Fitting a nanobody to an acidic helix on a Ciona Ly6 domain

How does a binder grip a surface that is both charged and greasy? This site, on a UPAR/Ly6 domain-containing protein from Ciona intestinalis, pairs a short glutamate-rich helix with nearby hydrophobic side chains. Its polar groups need partners if they give up water, while its nonpolar ones need a close fit.

Target: MYLNYFVRPPRRGLRCLVCYKARSHEECEATGTIKRCLRNEQQCATDIRTLNWGRKEITKYCKQEAACLNERKQNPVDCRNNGPNKLCRCCCGSDLCNMDATLCTGSI

Starting nanobody: QVQLQESGGGLVQPGGSLRLSCAASGSVSSIFRMGWYRQPPGKQREWVATILSSGSIFYADSVKGRFAISRDNAKNTVYLQMNDLKPEDTAVYYCNAETYRGSSWGQGTQVTVSS

A model of the two together, with the target as the first chain:
Amino acid sequence: MYLNYFVRPPRRGLRCLVCYKARSHEECEATGTIKRCLRNEQQCATDIRTLNWGRKEITKYCKQEAACLNERKQNPVDCRNNGPNKLCRCCCGSDLCNMDATLCTGSI
Amino acid sequence: QVQLQESGGGLVQPGGSLRLSCAASGSVSSIFRMGWYRQPPGKQREWVATILSSGSIFYADSVKGRFAISRDNAKNTVYLQMNDLKPEDTAVYYCNAETYRGSSWGQGTQVTVSS
């Protein structure tokens, strides 16, 4: 059983990077806030929207596991190379895991 | 945990320069970013500059071109070179380190730009 998606929360609540509409993962890392999530928020999220001219808007936050599971069903439609306004929504379950820019590369 | 020791603040005339230092000790290998914040009199603390463990550097618009952040990995020390100082740069400057276990902050060092 691979545990990255369903990893048990840490004893003191999961921590995630939080940023809103950053232009890059590095900008989000440099200026974002580290938040200890609520107990019902067991996932870190990364949303990547590709805009006109290839510009990106990256938002990271704490998320409930149920929302992550529901949104995973939307990625085949919303996160595809040939769609306008591409939106990829990714979740992970380990401490500070959404600091990893490779977890949401626009194709999962 | 990480302890931060700041130095280099003082009184300087407009157009002058200062170099702030922030020495980190303790669990320094867990630091993924270091940076500088400042709190002007009567205002909220505001971000100034960040250096990531990767070496990438970011500045607030108000200081870009005048301030330079740098790091000496051998000494676990981050510097803020402040040039062309203006009265609006007057503030208490705080060093910050972010680790996987939480934030650490220095005690602050006063920078006063006044004729």
């Amino acid at each position: 059983m691979y545990l990255n998606y369903f990893v048990r929360p840490p004893r003191r609540g999961l921590r995630c990077l939080v940023c809103y509409k950053a232009r890059s993962h590095e900008e989000c890392e440099a200026t974002g806030t580290i938040k200890r999530c609520l107990r019902n928020e067991q996932q870190c999220a990364t949303d990547i929207r590709t805009l006109n001219w290839g510009r990106k808007e990256i938002t990271k936050y704490c998320k409930q596991e149920a929302a992550c599971l529901n949104e995973r069903k939307q990625n085949p439609v919303d996160c595809r190379n040939n769609g306008p306004n591409k939106l990829c929504r990714c979740c992970c379950g380990s401490d500070l895991c959404n600091m990893d820019a490779t977890l949401c590369t626009g194709s999962i | 945990q990480v302890q931060l020791q700041e130095s280099g603040g003082g009184l300087v005339q407009p157009g002058g320069s200062l170099r702030l230092s922030c020495a980190a000790s303790g669990s320094v290998s867990s630091i993924f970013r270091m940076g500088w914040y400042r709190q002007p009199p009567g205002k909220q603390r505001e971000w100034v500059a960040t250096i990531l463990s990767s070496g990438s550097i970011f500045y607030a618009d108000s200081v870009k071109g005048r301030f330079a952040i740098s790091r000496d990995n051998a000494k676990n020390t981050v510097y803020l070179q402040m040039n062309d100082l203006k009265p609006e740069d007057t503030a208490v400057y705080y060093c910050n380190a972010e680790t996987y276990r939480g934030s650490s902050w220095g005690q602050g060092t006063q920078v006063t730009v006044s004729s």

Numbering runs sequentially along each chain, not by an antibody scheme. All structures and binding effects here are computed, and none has been tested experimentally. Each candidate mutates the nanobody and is compared with the baseline, the best design so far.

Initially, the binder's CDR2 lies along the target helix, E26 to T31, with framework W47 beside it. CDR1 reaches the helix end and the target's I34 and M99, while CDR3 meets its R15 and L96.

Q: What does F58V+Y100I do?

A: The modelled interaction gets weaker. F58 in CDR2 covers the target's E26, E27 and A30, while Y100 in CDR3 rests on its L96 and hydrogen-bonds through the backbone to its R15. With both rings gone, no reliable pose emerges, so neither mutation can be singled out.

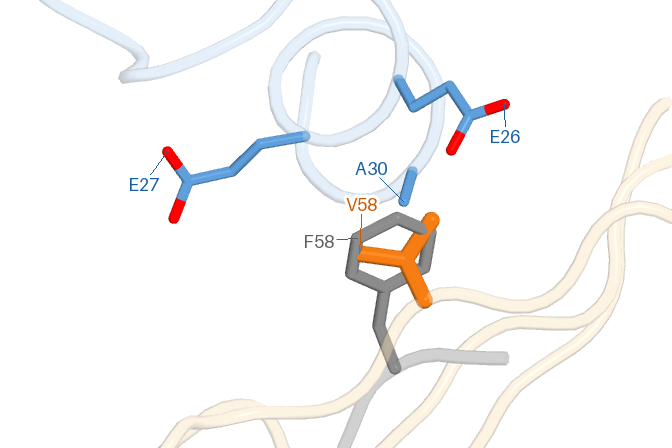
F58V beside target E26, E27 and A30, with the old side chain gray, the new one orange and target residues blue. Here and below, any dashes link polar atoms that lie close in one sampled model; some don't hold up in repeat predictions, and the text doesn't count them.

Q: What about Y100M+R101I, both in CDR3?

A: The modelled interaction weakens, and the pose is uncertain. R101 only grazes the target's R15, so replacing Y100's ring with a flexible chain may be the costlier change.

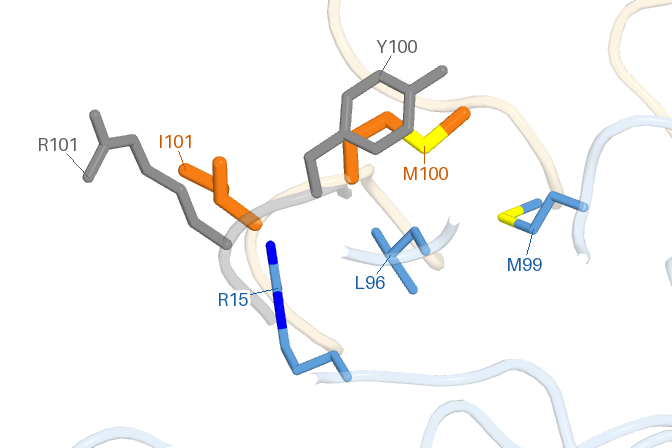
Y100M+R101I near target R15, L96 and M99.

Q: How does F32Q+R101F fare?

A: The modelled interaction is weaker, without a dependable pose. F32 in CDR1 lies against the target's I34 and M99, and a polar amide probably suits that greasy patch less well.

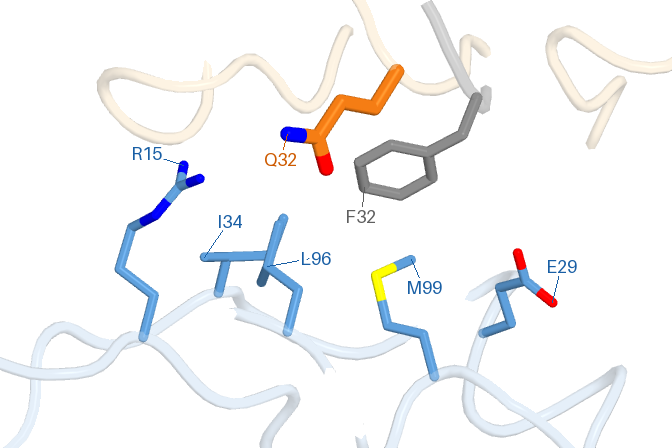
F32Q near target E29, I34 and M99.

Q: And F32P+R33I, side by side in CDR1?

A: This weakens the modelled interaction and leaves the binder's placement unclear. R33 donates hydrogen bonds to the target backbone at E29, A30 and G32, which isoleucine's side chain cannot do. Proline also removes the ring and may distort the loop.

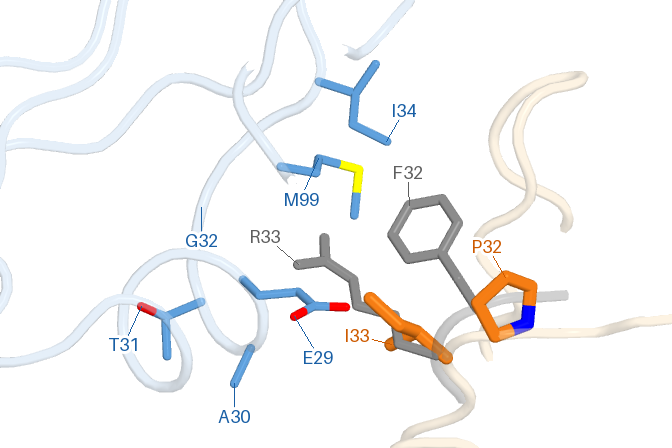
F32P+R33I, overlaid on the baseline pose, near target E29, A30, G32 and I34.

Q: What happens with F32L+S56I?

A: The modelled interaction gets weaker, with no settled pose. Leucine keeps position 32 hydrophobic but changes its shape, while isoleucine in CDR2 lacks the hydroxyl that bonds S56 to the target's E26.

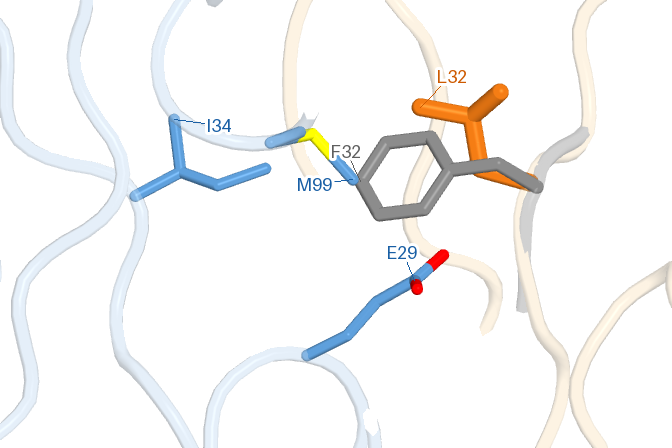
F32L, overlaid on the baseline pose, near target E29, I34 and M99.

Q: What does F32R+S56R+F58Y bring?

A: A weaker modelled interaction and an unreliable pose. Arginines might seem natural beside an acidic helix, but one replaces the ring facing the target's I34 and M99, and the other replaces a small serine at its E26.

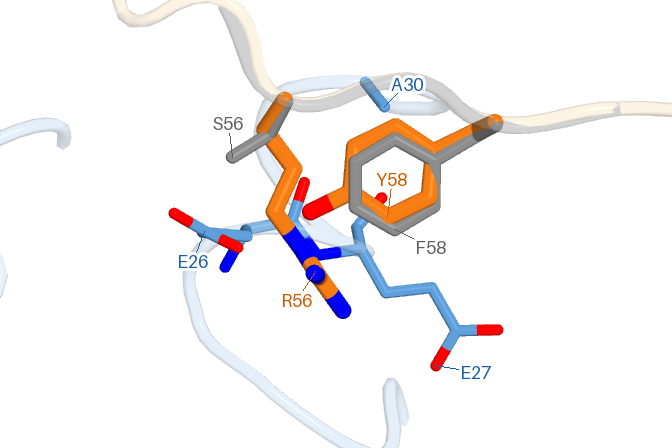
S56R and F58Y, overlaid on the baseline pose, near target E26, E27 and A30.

Q: How about L52Y+F58E in CDR2?

A: The modelled interaction weakens, and no clear pose forms. L52 fits against the target's E26, E29 and A30, where tyrosine may be too bulky. Glutamate at 58 would face the like charges of target E26 and E27.

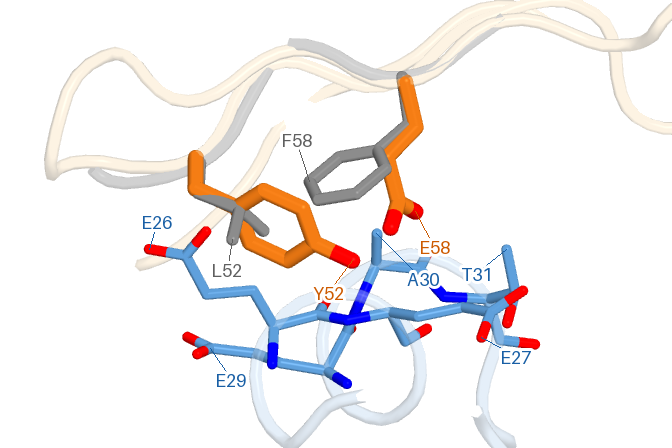
L52Y+F58E, overlaid on the baseline pose, near target E26, E27, E29 and A30.

Q: Where does F32L+S56N lead?

A: To a weaker modelled interaction, with the pose in doubt. Asparagine could still hydrogen-bond to the target's E26, so suspicion falls on the recurring F32L, although it is never tested alone.

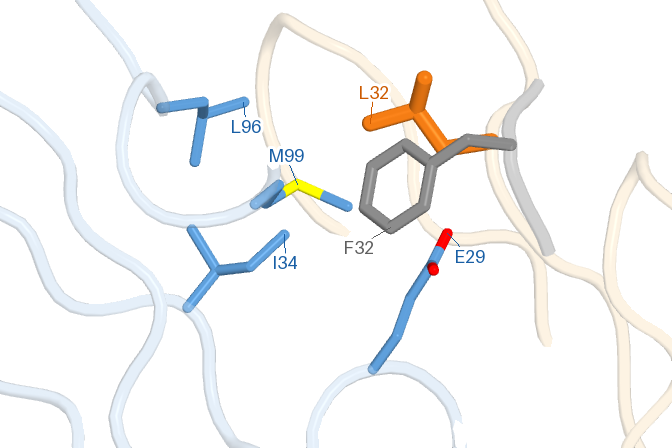
F32L, overlaid on the baseline pose, near target I34, L96 and M99.

Q: What is the effect of R33I+L52N+Y100L?

A: The modelled interaction is weaker and the pose unresolved. All three CDRs change, removing R33's hydrogen-bond donors, L52's nonpolar cover for the target helix and Y100's ring. Their costs cannot be separated.

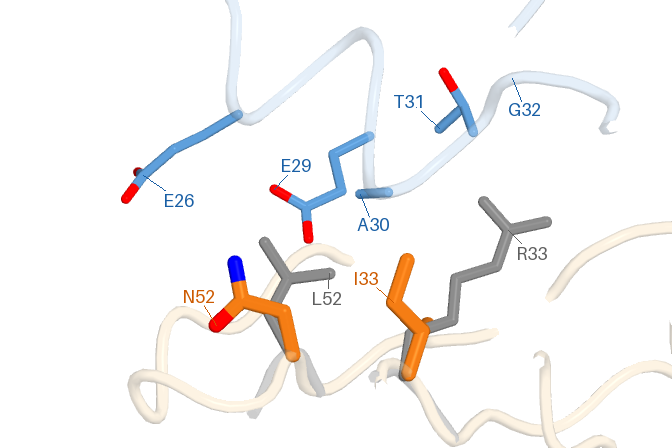
R33I and L52N, overlaid on the baseline pose, near target E26, E29, A30 and G32.

Q: What about F32K+R33N?

A: The modelled interaction gets weaker, with no trustworthy pose. Lysine brings charge to the target's hydrophobic patch, and asparagine may be too short to reach the backbone that R33 binds.

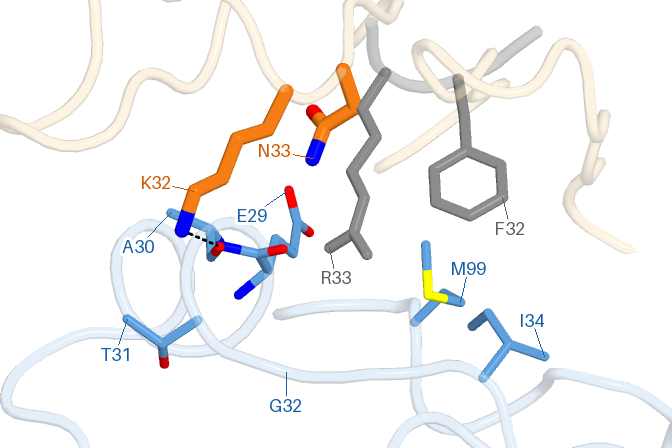
F32K+R33N near target E29, A30, G32, I34 and M99.

Q: How does F58V+G102E do?

A: The modelled interaction gets stronger, making this the baseline. V58 touches the same target residues as phenylalanine did, E26, E27 and A30, and framework D61 gains a salt bridge to the target's R23. In CDR3, G102 only brushes the target's R15, and E102 has no lasting contact. Since valine works here, Y100I may have been the first candidate's problem, though G102E could be compensating.

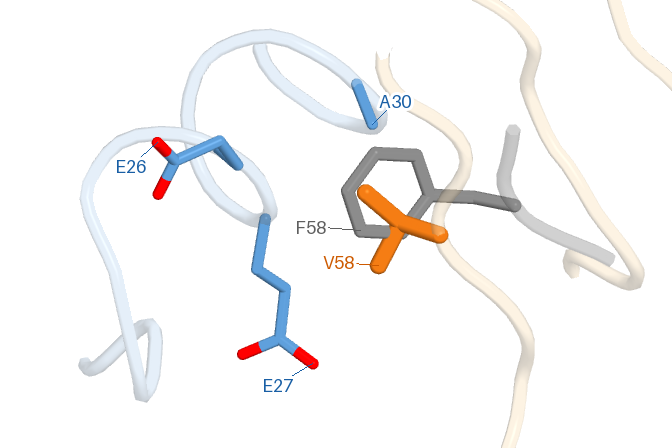
F58V beside target E26, E27 and A30.

Q: What does R33K+L52I+Y59S do?

A: It strengthens the modelled interaction, and all three mutations carry forward. K33 keeps arginine's bonds to the target backbone, though not its packing on A30. I52 touches the target's E26, which leucine no longer reaches in the previous baseline, as well as E29 and A30. S59 drops a faint contact with target R23. Elsewhere, binder F32 and the S53 backbone engage target E29, and W47 reaches target A30, suggesting a snugger overall fit.

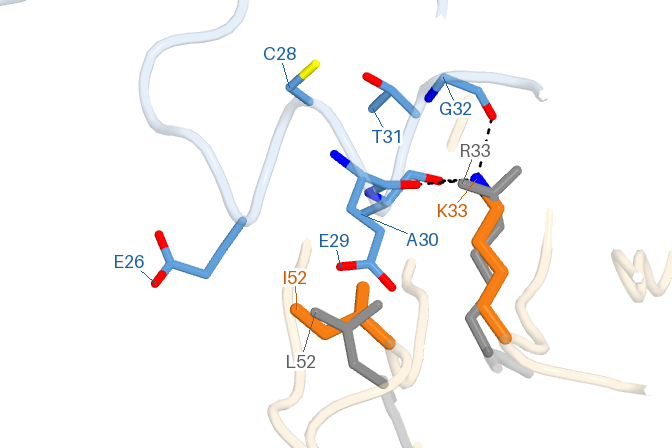
R33K+L52I near target E26, E29, A30 and G32.

Q: And T50A+S53F in CDR2?

A: The modelled interaction becomes much weaker, with no reliable pose. T50 packs against the target's A30 and bonds to its backbone, while S53 bonds to its E29. Both hydroxyls disappear, and the ring may crowd the helix.

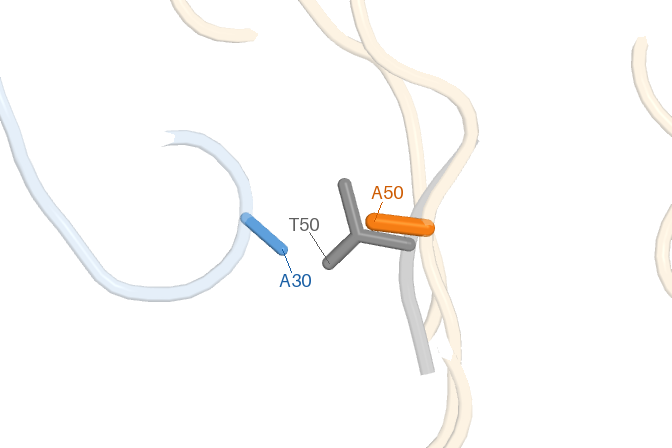
T50A beside target A30.

Q: What comes of T50V+Y100F?

A: The modelled interaction weakens. V50 still touches the target's A30 but cannot hydrogen-bond to it. F100 keeps target I34 and L96, yet loses M99 and the backbone bond to R15, perhaps because the loop shifts. Binder W47 and E98 also lose their packing on target A30 and T33, respectively.

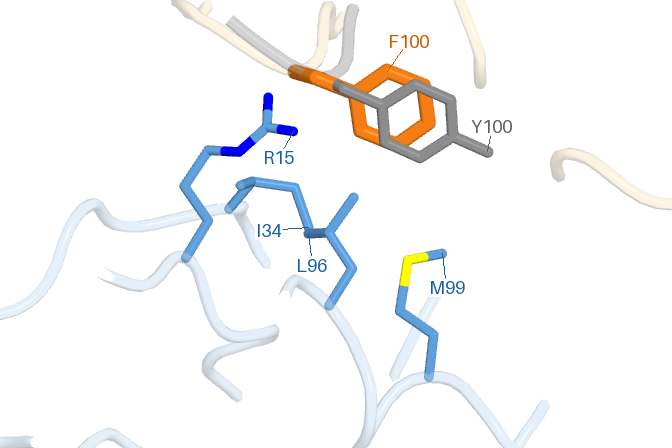
Y100F near target R15, I34, L96 and M99.

Q: How does K33W+I52K fare?

A: The modelled interaction is far weaker, and the pose uncertain. Tryptophan is unlikely to reproduce lysine's bonds to the target backbone. K52 could in principle pair with target E26 or E29, but it replaces a compact side chain that fits against them.

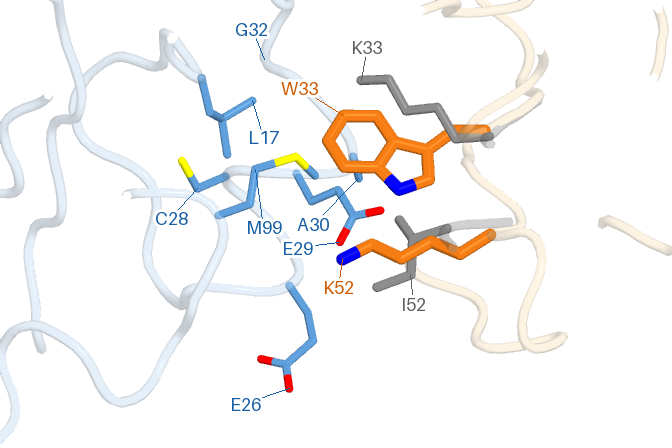
K33W+I52K, overlaid on the baseline pose, near target E26, E29, A30 and G32.

Q: What happens with F32Y+I52L+S103E?

A: The modelled interaction gets weaker. Y32 keeps phenylalanine's contacts, and E103 in CDR3 just grazes the target's T33. L52 loses target E26, while S53 lets go of target E29 and W47 of target A30. A new bond from binder E98 to the target's I34 backbone apparently cannot compensate.

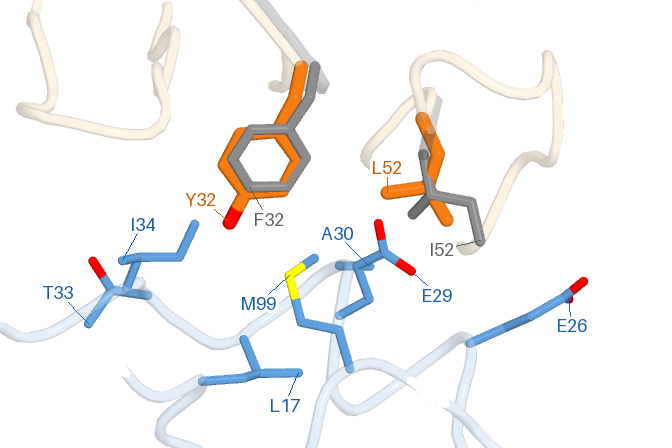
F32Y and I52L near target E26, E29, A30, I34 and M99.

Q: What about I52L+V58I?

A: The modelled interaction weakens sharply. L52 retains only the target's E29, and I58 loses its E27, although S56 regains a bond to its E26. The same S53 and W47 contacts vanish as in the previous candidate, suggesting that isoleucine's branching at 52 helps seat CDR2.

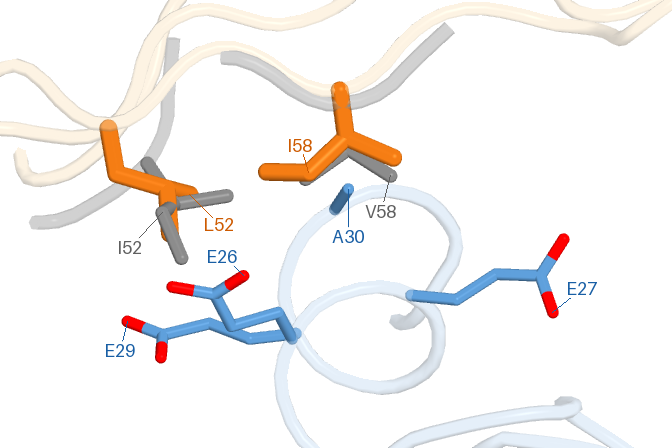
I52L+V58I near target E26, E27, E29 and A30.

Q: What does S30L+E98A bring?

A: A stronger modelled interaction, so it becomes the baseline. Binder position 30, in CDR1, has no steady contact before or after. A98 in CDR3 gives up glutamate's hydrogen bond and packing with the target's T33, and Y100 loses target M99. The contacts do not explain the gain, though shedding negative charge near an acidic helix might help.

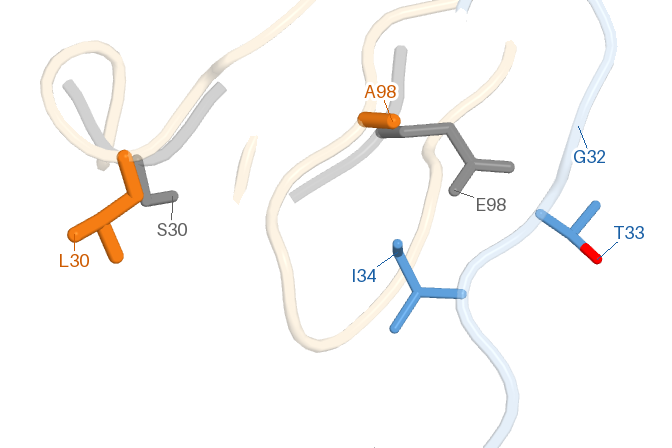
S30L+E98A near target G32, T33 and I34.

Q: How does T50K+S53D do?

A: The modelled interaction gets much weaker, with no dependable pose. Lysine may not fit where T50 meets the target's A30, and aspartate would put a negative charge beside its E29, in place of serine's hydrogen-bond donor.

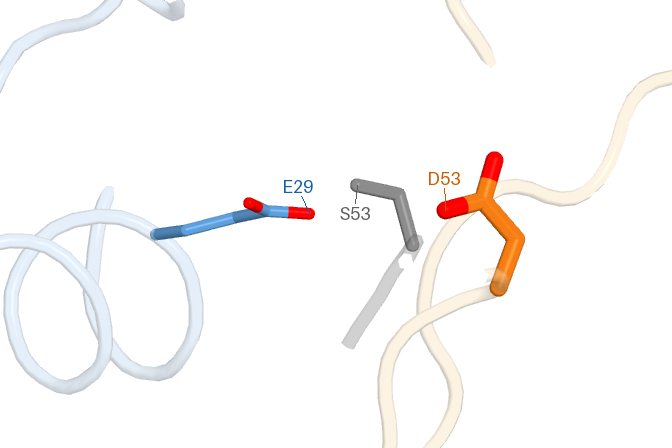
S53D, overlaid on the baseline pose, beside target E29.

The best design overall carries S30L+R33K+L52I+F58V+Y59S+E98A+G102E. Its modelled interaction is far stronger than at the start, though the predicted interface is only moderately certain.

Final nanobody: QVQLQESGGGLVQPGGSLRLSCAASGSVSLIFKMGWYRQPPGKQREWVATIISSGSIVSADSVKGRFAISRDNAKNTVYLQMNDLKPEDTAVYYCNAATYRESSWGQGTQVTVSS

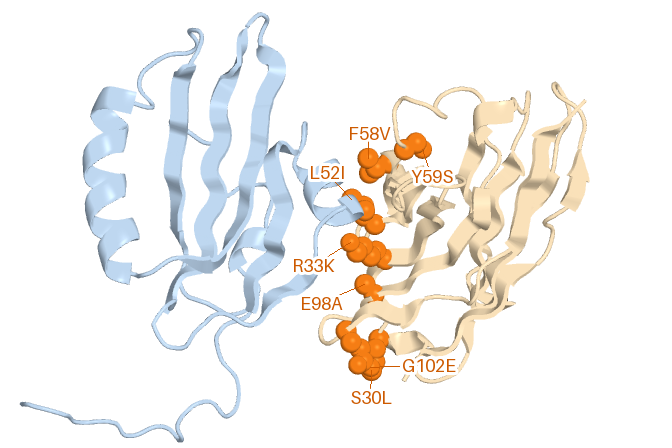
The final complex, with the target pale blue, the binder pale orange and side chains that differ from the start as orange spheres.

For the target helix, the predictions favor a close fit from compact side chains: binder T50, I52 and V58 around A30, backed by W47. They favor a long, positive donor at binder position 33 for the backbone at the helix end, and a small donor, S53, for target E29. On the flanks, they favor rings, with F32 on the target's I34 and M99 and Y100 by its L96 and R15. Framework D61 pairs with target R23, although binder K64 places a like charge nearby.

Because the mutations come in groups, these preferences are inferences. The predictions argue against removing those flanking rings, putting bulk or charge at binder positions 50, 52 and 53, or adding positive residues simply because the helix is acidic.